Nanobody substitutions at a helical surface of YrrB

The nanobody covers a mostly helical surface of YrrB, a bacterial TPR repeat-containing protein. Valines and leucines lie there among charged side chains and glutamines, with a short loop between the helices. The structures and binding effects described here may be plausible, but all are computed rather than measured.

Target sequence: MEGAQAGDAFTEMLQKGSHAVQQRRLDVAVPLLEQAVQLRPDSFEARFWLGAAYALLERWDDAAQQLERARDLNPHAPTVWFNLGVVYWRLQRVGEAVDCFEATLQLDPNHQGAKRALATIVQSRVDTELTPL

Starting nanobody: QLQLVESGGGLVQPGGSLRLSCEASGFTINNSAIYWYRQAPGKQRELVAFIGSGGGDSYADSVKGRFTISRDNAKNTVYLQMNSLRPEDTAIYYCAKLVNSRTSSYVYWGKGTPVTVSS

Predicted complex (target, then binder):
């Protein structure tokens, strides 16, 4: 009974929290997802959605911590690598961002977001290195 | 030491084909995205195609359907097959790779291989 009740609470927090992220209700999403992570620290889904919520709040370091844990829990999910890459990019950790986008393409060769991100990063470097002042 | 060496350029008539090669050393091509750029006279370098570490490819709109990028891991080489060539494809073609540190990256360029499409 106690384990089933805790499992129901976790499931409700995760479902409501992830739904709130999708609706951009981040003031609702973050407390629910933080509680979900507290109940199940090794839930990939809870870590991923909390990381996404932090990223939408532009809490880039907090997002990186959650997404790094999510990546370690499931390193075969292209979506976690892609989102971590975006977060690293916003943190000015460009080399780590590139590594994440390349890992995304290793797992999902047709990932359009990762292809676009890598093309943008390379083009930005080309413009900086070859454009006269 | 990291090197990228392009070959296979030359003079070709419109509608013709060429295959460019980019031979890498100092790293394993399977673990990195490799880019083909080109630079026409008087223009900025532009992305033509790239191939990611998982083998996924991407193309500029101007070459889609005519160019194919591929990789031979045993030869540590990336190829650019260029079909249905047009005068507008005339350029120096460069193979490139991002070289990364934690906080930065820069583009490492090959020396380029010239392609001329002229009737």
């Amino acid at each position: 009974m106690e384990g089933a009740q805790a499992g129901d609470a976790f499931t409700e927090m995760l479902q409501k929290g992830s739904h709130a992220v999708q609706q951009r209700r981040l003031d609702v999403a973050v407390p629910l997802l933080e509680q979900a992570v507290q109940l199940r620290p090794d839930s990939f889904e809870a870590r991923f959605w909390l990381g996404a919520a932090y990223a939408l709040l532009e809490r880039w370091d907090d997002a990186a911590q959650q997404l790094e844990r999510a990546r370690d829990l499931n390193p075969h999910a292209p979506t976690v690598w892609f989102n971590l890459g975006v977060v690293y990019w916003r943190l000015q950790r460009v080399g780590e961002a590139v590594d994440c986008f390349e890992a995304t393409l290793q797992l999902d060769p047709n990932h359009q977001g990762a292809k676009r991100a890598l093309a943008t990063i390379v083009q930005s470097r080309v413009d900086t290195e070859l454009t006269p002042l | 030491q990291l090197q990228l060496v392009e070959s296979g350029g030359g003079l070709v008539q419109p509608g013709g084909s060429l295959r460019l090669s980019c031979e890498a050393s100092g790293f394993t091509i399977n673990n990195s995205a490799i880019y083909w750029y080109r630079q026409a006279p008087g223009k900025q370098r532009e992305l033509v195609a790239f191939i990611g570490s998982g083998g996924g490819d991407s193309y500029a709109d101007s070459v889609k359907g005519r160019f194919t990028i591929s990789r031979d891991n045993a030869k540590n080489t990336v190829y650019l097959q260029m079909n249905s060539l047009r005068p507008e494809d005339t350029a120096i073609y460069y193979c490139a790779k991002l070289v990364n540190s934690r906080t930065s990256s820069y583009v490492y360029w090959g020396k380029g291989t010239p392609v001329t499409v002229s009737s």

Numbering is sequential along each chain and follows no antibody scheme. Each mutant is made from the incumbent, the best design so far, and compared with it. The starting nanobody is the first incumbent.

Problem: Suppose someone changes the binder's Val107 to Thr, in CDR3. Is that an upgrade for binding?

Solution: No, a predicted downgrade. Val107 rests against target Arg125. Threonine has a similar shape but replaces a methyl group with a hydroxyl, which may suit that contact less well. The mutant cannot be placed reliably on the target, so this remains a guess. Valine stays.

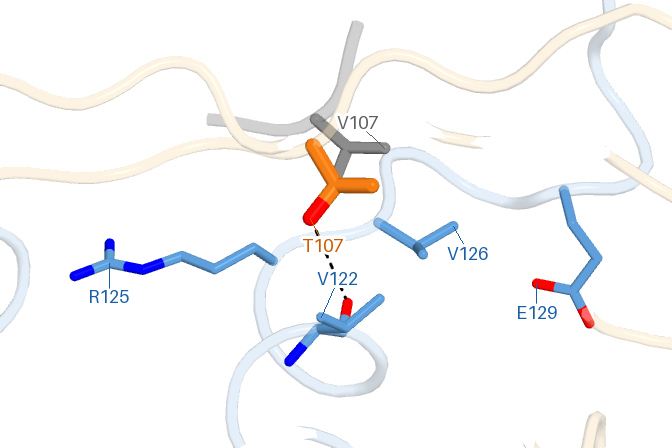
Val107 to Thr near target Val122, Arg125, Val126 and Glu129, with the old side chain gray, the new one orange and the target's residues blue. Here and below, any dashes link polar atoms that lie close in one sampled model; the discussion ignores those that don't recur across predictions.

Problem: Is the Ala33 to Arg mutant, in CDR1, better, worse or the same as the incumbent for binding?

Solution: Worse, by prediction. Ala33 lies against target Glu102 and hydrogen bonds to it through the binder's backbone. Arginine offers a complementary charge but may be too large for so close an approach. No dependable model of this complex emerges to check that, and the substitution is dropped.

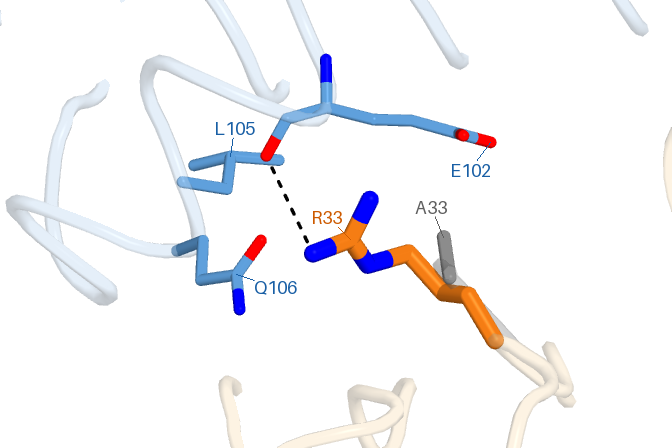
Ala33 to Arg, with target Glu102, Leu105 and Gln106.

Problem: In terms of binding, is Gly52 to Thr, in CDR2, an improvement or a regression?

Solution: A predicted improvement. Gly52 only grazes target Leu105, whereas threonine packs against both that leucine and target Glu102. Its short, branched side chain probably fills space that glycine leaves empty. This mutant becomes the incumbent.

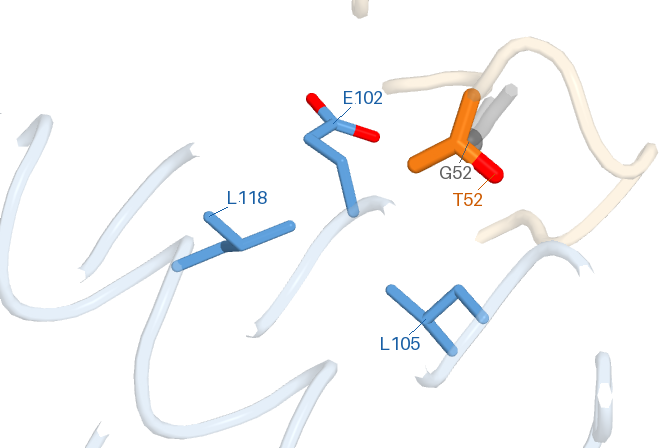
Gly52 to Thr, with target Glu102, Leu105 and Leu118.

Problem: Would you expect Ser53 to Met, in CDR2, to help the binder engage the target?

Solution: No, it is expected to hinder engagement. Serine's hydrogen bond to target Gln106 gives way to packing against Glu102 and Gln106, and binder Tyr37 loses its hydrogen bond to target Gln123. Nonpolar bulk seems a poor exchange for those bonds, so serine stays.

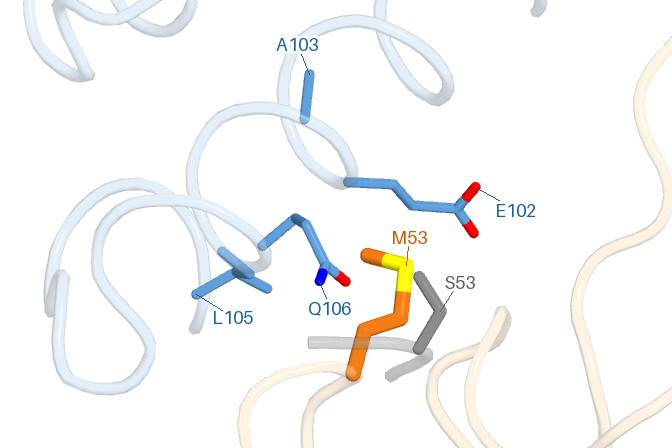
Ser53 to Met, with target Glu102, Ala103, Leu105 and Gln106.

Problem: Does the nanobody bind better with Ser53 to Lys?

Solution: No, predicted binding is worse. Lysine merely brushes target Gln106, to which serine hydrogen bonds. Binder Tyr35 and the Arg45 backbone gain bonds to target Glu102 and Gln123 respectively, but binder Tyr37 loses its bond to Gln123 and Val107 comes off target Arg125. A long polar chain apparently cannot stand in for the short hydroxyl, and the incumbent holds.

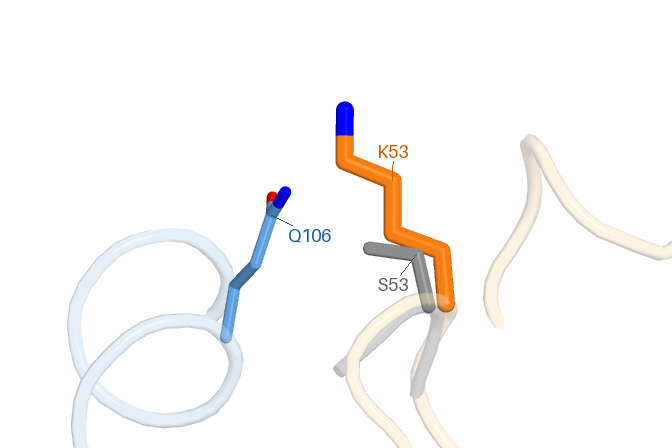
Ser53 to Lys beside target Gln106.

Problem: Does Asp57 to Thr, in CDR2, compromise recognition of the target?

Solution: Yes, modelled recognition is compromised. Either residue bonds to target Lys115 through its backbone, but in the mutant, binder Phe50 no longer leans on that lysine. Removing a negative charge near the lysine may also matter, although no salt bridge is modelled. Aspartate is retained.

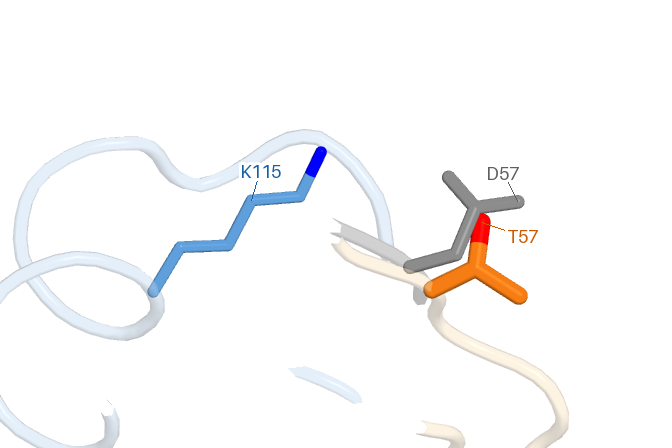
Asp57 to Thr beside target Lys115.

Problem: Suppose someone changes Ala33 to Ser. Is that an upgrade for binding?

Solution: Yes, a predicted upgrade. Serine keeps the backbone hydrogen bond to target Glu102 and adds another from its hydroxyl. Binder Asn30 also gains a backbone bond to target Gln106, Thr52 a bond to the backbone of target Pro109, and Ser53 one to Glu102. Unlike arginine, serine seems small enough to supply a donor without crowding. Ser33 joins Thr52 in the incumbent.

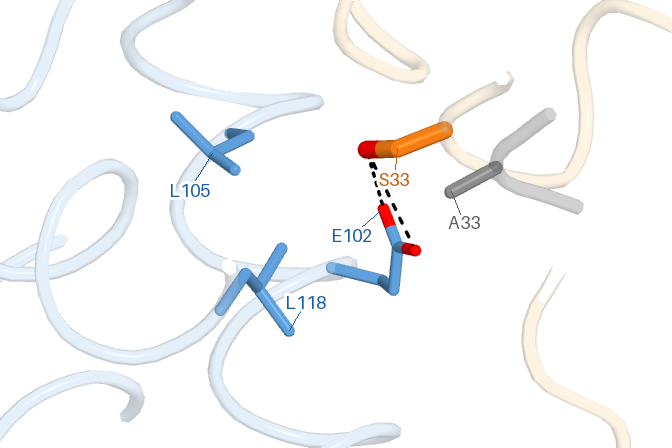
Ala33 to Ser, with target Glu102, Leu105 and Leu118.

Problem: Is the Arg102 to Lys mutant, in CDR3, better, worse or the same for binding?

Solution: About the same, by prediction. Arginine shares a backbone-to-backbone hydrogen bond with target Glu96. Lysine makes such a bond with target Gly95 and rests against Glu96. Keeping both the positive charge and a backbone bond may explain the tie. Arginine stays.

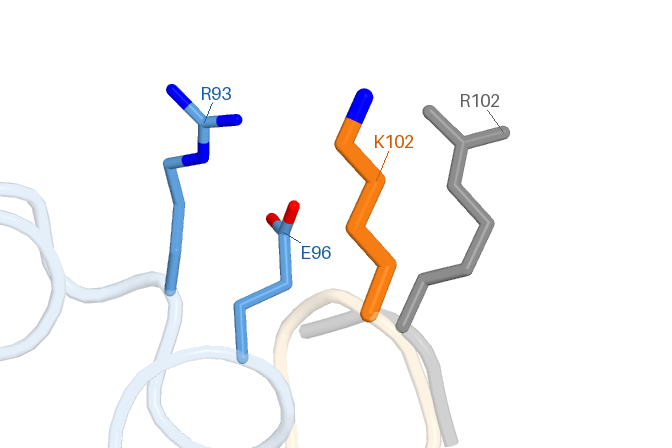
Arg102 to Lys, with target Arg93 and Glu96.

Problem: For binding, is Gly56 to His, in CDR2, an improvement or a regression?

Solution: A large predicted regression. Glycine hardly meets the target loop at Pro109 and Asn110, while histidine packs against both and hydrogen bonds to Asn110. However, binder Ser53 comes away from target Gln106, and the Asp57 backbone loses its bond to target Lys115. The ring may make its contacts by displacing its neighbours. Glycine is kept.

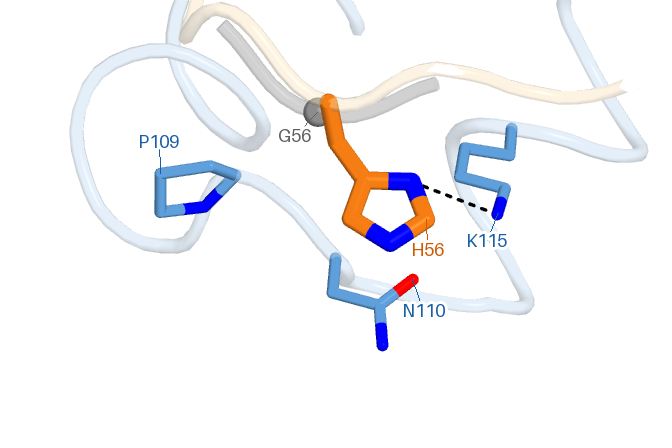
Gly56 to His, with target Pro109, Asn110 and Lys115.

Problem: Would you expect Gly56 to Val to help engagement?

Solution: No, it is expected to hinder engagement severely. Valine presses on target Leu105 and Pro109, and binder Arg45, Leu47 and Phe50 gain packing elsewhere. Yet the backbones of binder Asn30 and Ser33 lose their bonds to target Gln106 and Glu102, as does Tyr37 to target Gln123. The binder appears to shift to accommodate the branched side chain. The incumbent stands.

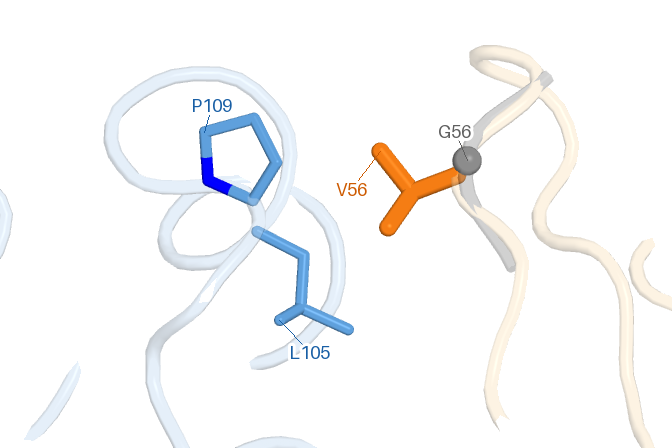
Gly56 to Val near target Leu105 and Pro109, with the old binder laid onto the new pose.

Problem: Does the nanobody bind better with Gly56 to Gln?

Solution: No, computed binding is worse. Glutamine reaches target Lys115, and binder Trp109 gains a hydrogen bond to target Glu129, but binder Asn30 and Thr52 lose theirs to target Gln106 and Pro109. Three dissimilar side chains all fare badly here, suggesting that the loop needs glycine's small size or backbone freedom. Glycine remains.

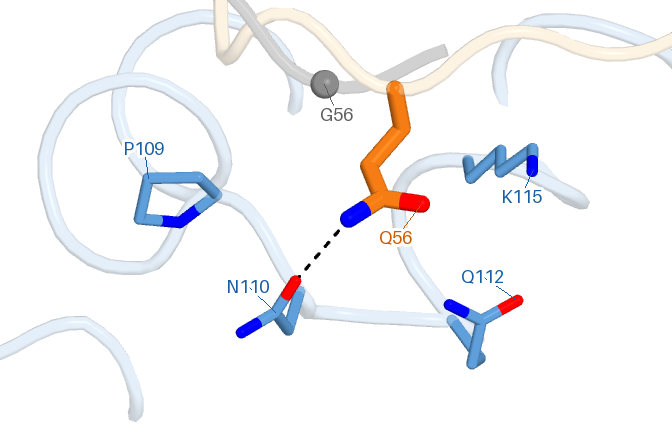
Gly56 to Gln, with target Pro109, Asn110, Gln112 and Lys115.

Problem: Does Tyr35 to Leu, in CDR1, compromise recognition?

Solution: Yes, recognition is predicted to suffer. Both side chains sit against target Val122, and the mutant adds nearby contacts through binder Tyr37 and Leu47. But binder Asn30, Ser33 and Tyr37 lose hydrogen bonds to target Gln106, Glu102 and Gln123 respectively. The aromatic ring may hold the binder at an angle that suits those bonds. Tyrosine stays.

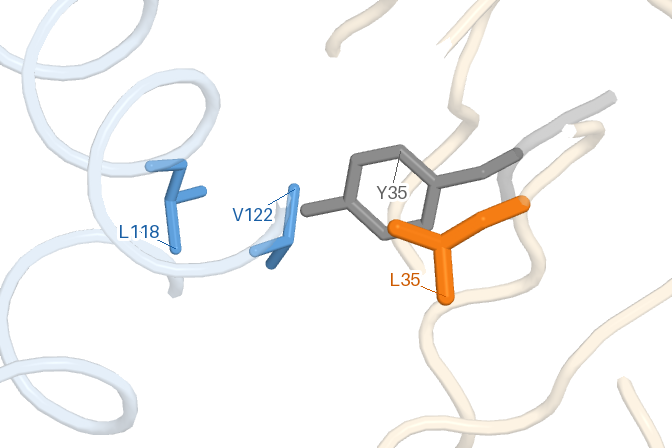
Tyr35 to Leu, with target Leu118 and Val122.

Problem: Suppose someone changes Ser105 to Leu, in CDR3. Is that an upgrade for binding?

Solution: Yes, a computed upgrade. Serine offers a backbone hydrogen bond to target Arg125, whereas leucine nestles against target Val94, Val98 and Arg125, probably burying a nonpolar patch. Binder Gly54 and Asn100 gain bonds to the target backbone at Leu105 and Gly95. These gains seem to outweigh Asn100 leaving target Val98 and binder Arg102 losing its backbone bond with target Glu96. The leucine is carried forward with Ser33 and Thr52.

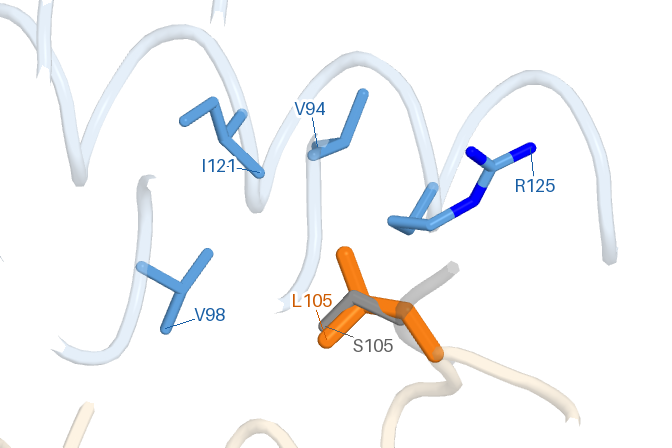
Ser105 to Leu, with target Val94, Val98, Ile121 and Arg125.

Problem: Is the Asn100 to Val mutant, in CDR3, better, worse or the same for binding?

Solution: Much the same, as modelled. Asparagine hydrogen bonds to target Asp99 and the Gly95 backbone. Valine gives up those bonds, stays against Gly95 and adds contact with target Val98. Nonpolar packing may roughly repay the polar loss. The incumbent keeps asparagine.

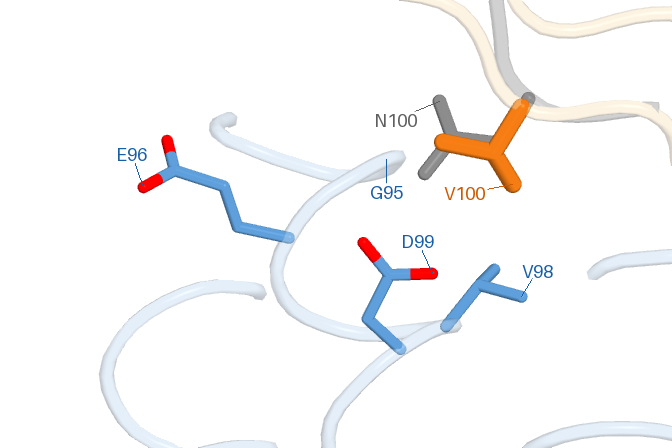
Asn100 to Val, with target Gly95, Glu96, Val98 and Asp99.

Problem: In terms of binding, is Gly54 to Arg, in CDR2, an improvement or a regression?

Solution: A predicted regression. Glycine's backbone bonds to that of target Leu105, while arginine instead lies against target Gln106 and Pro109. Binder Asn30, Ser33 and Thr52 also each lose a hydrogen bond to the target. The long side chain probably prevents the loop's close approach, and glycine stays.

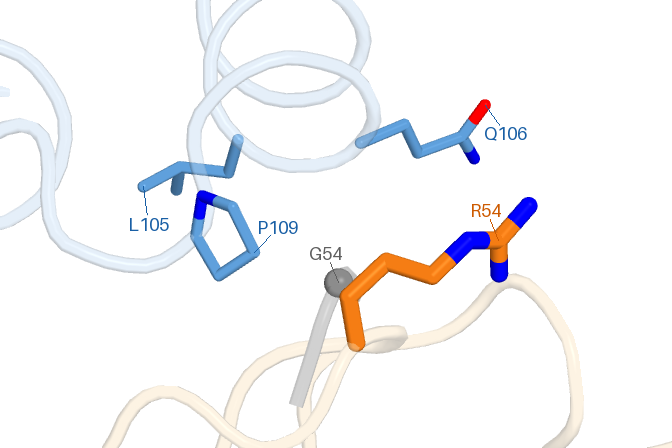
Gly54 to Arg, with target Leu105, Gln106 and Pro109.

Problem: Would you expect Tyr106 to Gln, in CDR3, to help engagement?

Solution: No, predicted engagement seems unaffected. Either side chain only skims target Glu129, so this binder position probably contributes little to the interface. The incumbent is unchanged.

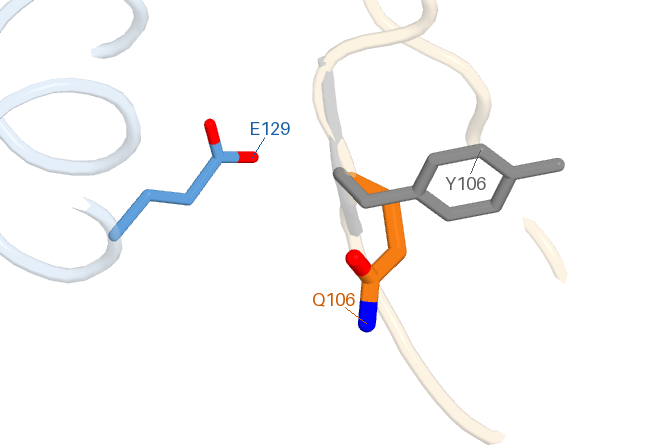
Tyr106 to Gln beside target Glu129.

Problem: Does the nanobody bind better with Ser53 to Arg?

Solution: No, modelled binding is worse. In this incumbent, serine hydrogen bonds to both the backbone and side chain of target Glu102 and touches Gln106. Arginine, despite its charge, only packs against Glu102. Binder Asn100 regains contact with target Val98, but Asn30, Ser33 and Gly54 lose their backbone bonds to the target. As with methionine and lysine, size and the missing hydroxyl are the likely trouble. Serine is retained.

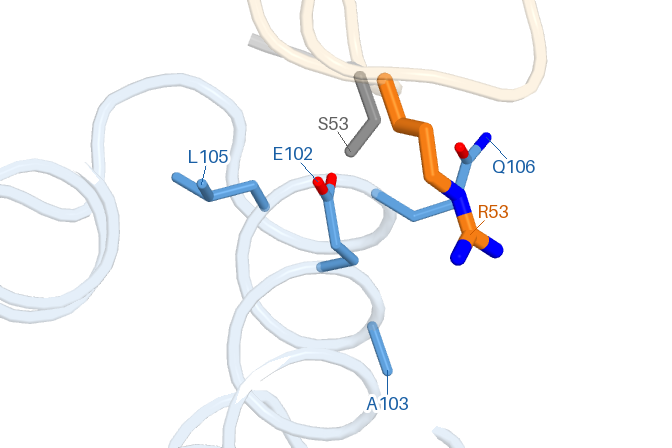
Ser53 to Arg, with target Glu102, Ala103, Leu105 and Gln106.

The best design of the series combines Ala33 to Ser, Gly52 to Thr and Ser105 to Leu. It ranks far above the start in predicted binding, and its interface is modelled with confidence.

Final nanobody: QLQLVESGGGLVQPGGSLRLSCEASGFTINNSSIYWYRQAPGKQRELVAFITSGGGDSYADSVKGRFTISRDNAKNTVYLQMNSLRPEDTAIYYCAKLVNSRTSLYVYWGKGTPVTVSS

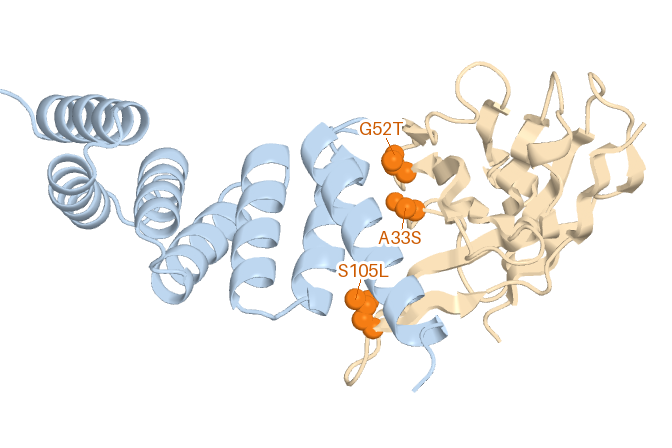
The whole final complex, with the target pale blue, the binder pale orange and the side chains that differ from the start as orange spheres.

Against the target stretch from Glu102 to Pro109, the predictions favor small binder residues that allow close hydrogen bonding. These are serine at 33 and 53, threonine at 52, and glycine at 54 and 56. Nearby, aspartate is preferred to threonine at binder position 57, beside target Lys115.

Along the target's nonpolar helical surface, they favor hydrophobic and aromatic side chains. Leucine at binder position 105 covers target Val94 and Val98, Tyr35 meets target Val122, and Val107 lies against target Arg125. Binder Tyr37, Phe50, Leu98 and Trp109 also supply packing in the model, though no mutant tests them. Binder positions 100, 102 and 106 each tolerate the one alternative tried.

The predictions argue against long side chains at binder positions 33, 53 and 54, even positively charged ones near target Glu102. They also disfavor replacing Gly56, trading the Tyr35 ring for leucine, or putting a hydroxyl at 107. On this surface, a new contact seldom helps predicted binding when it costs the surrounding hydrogen bonds.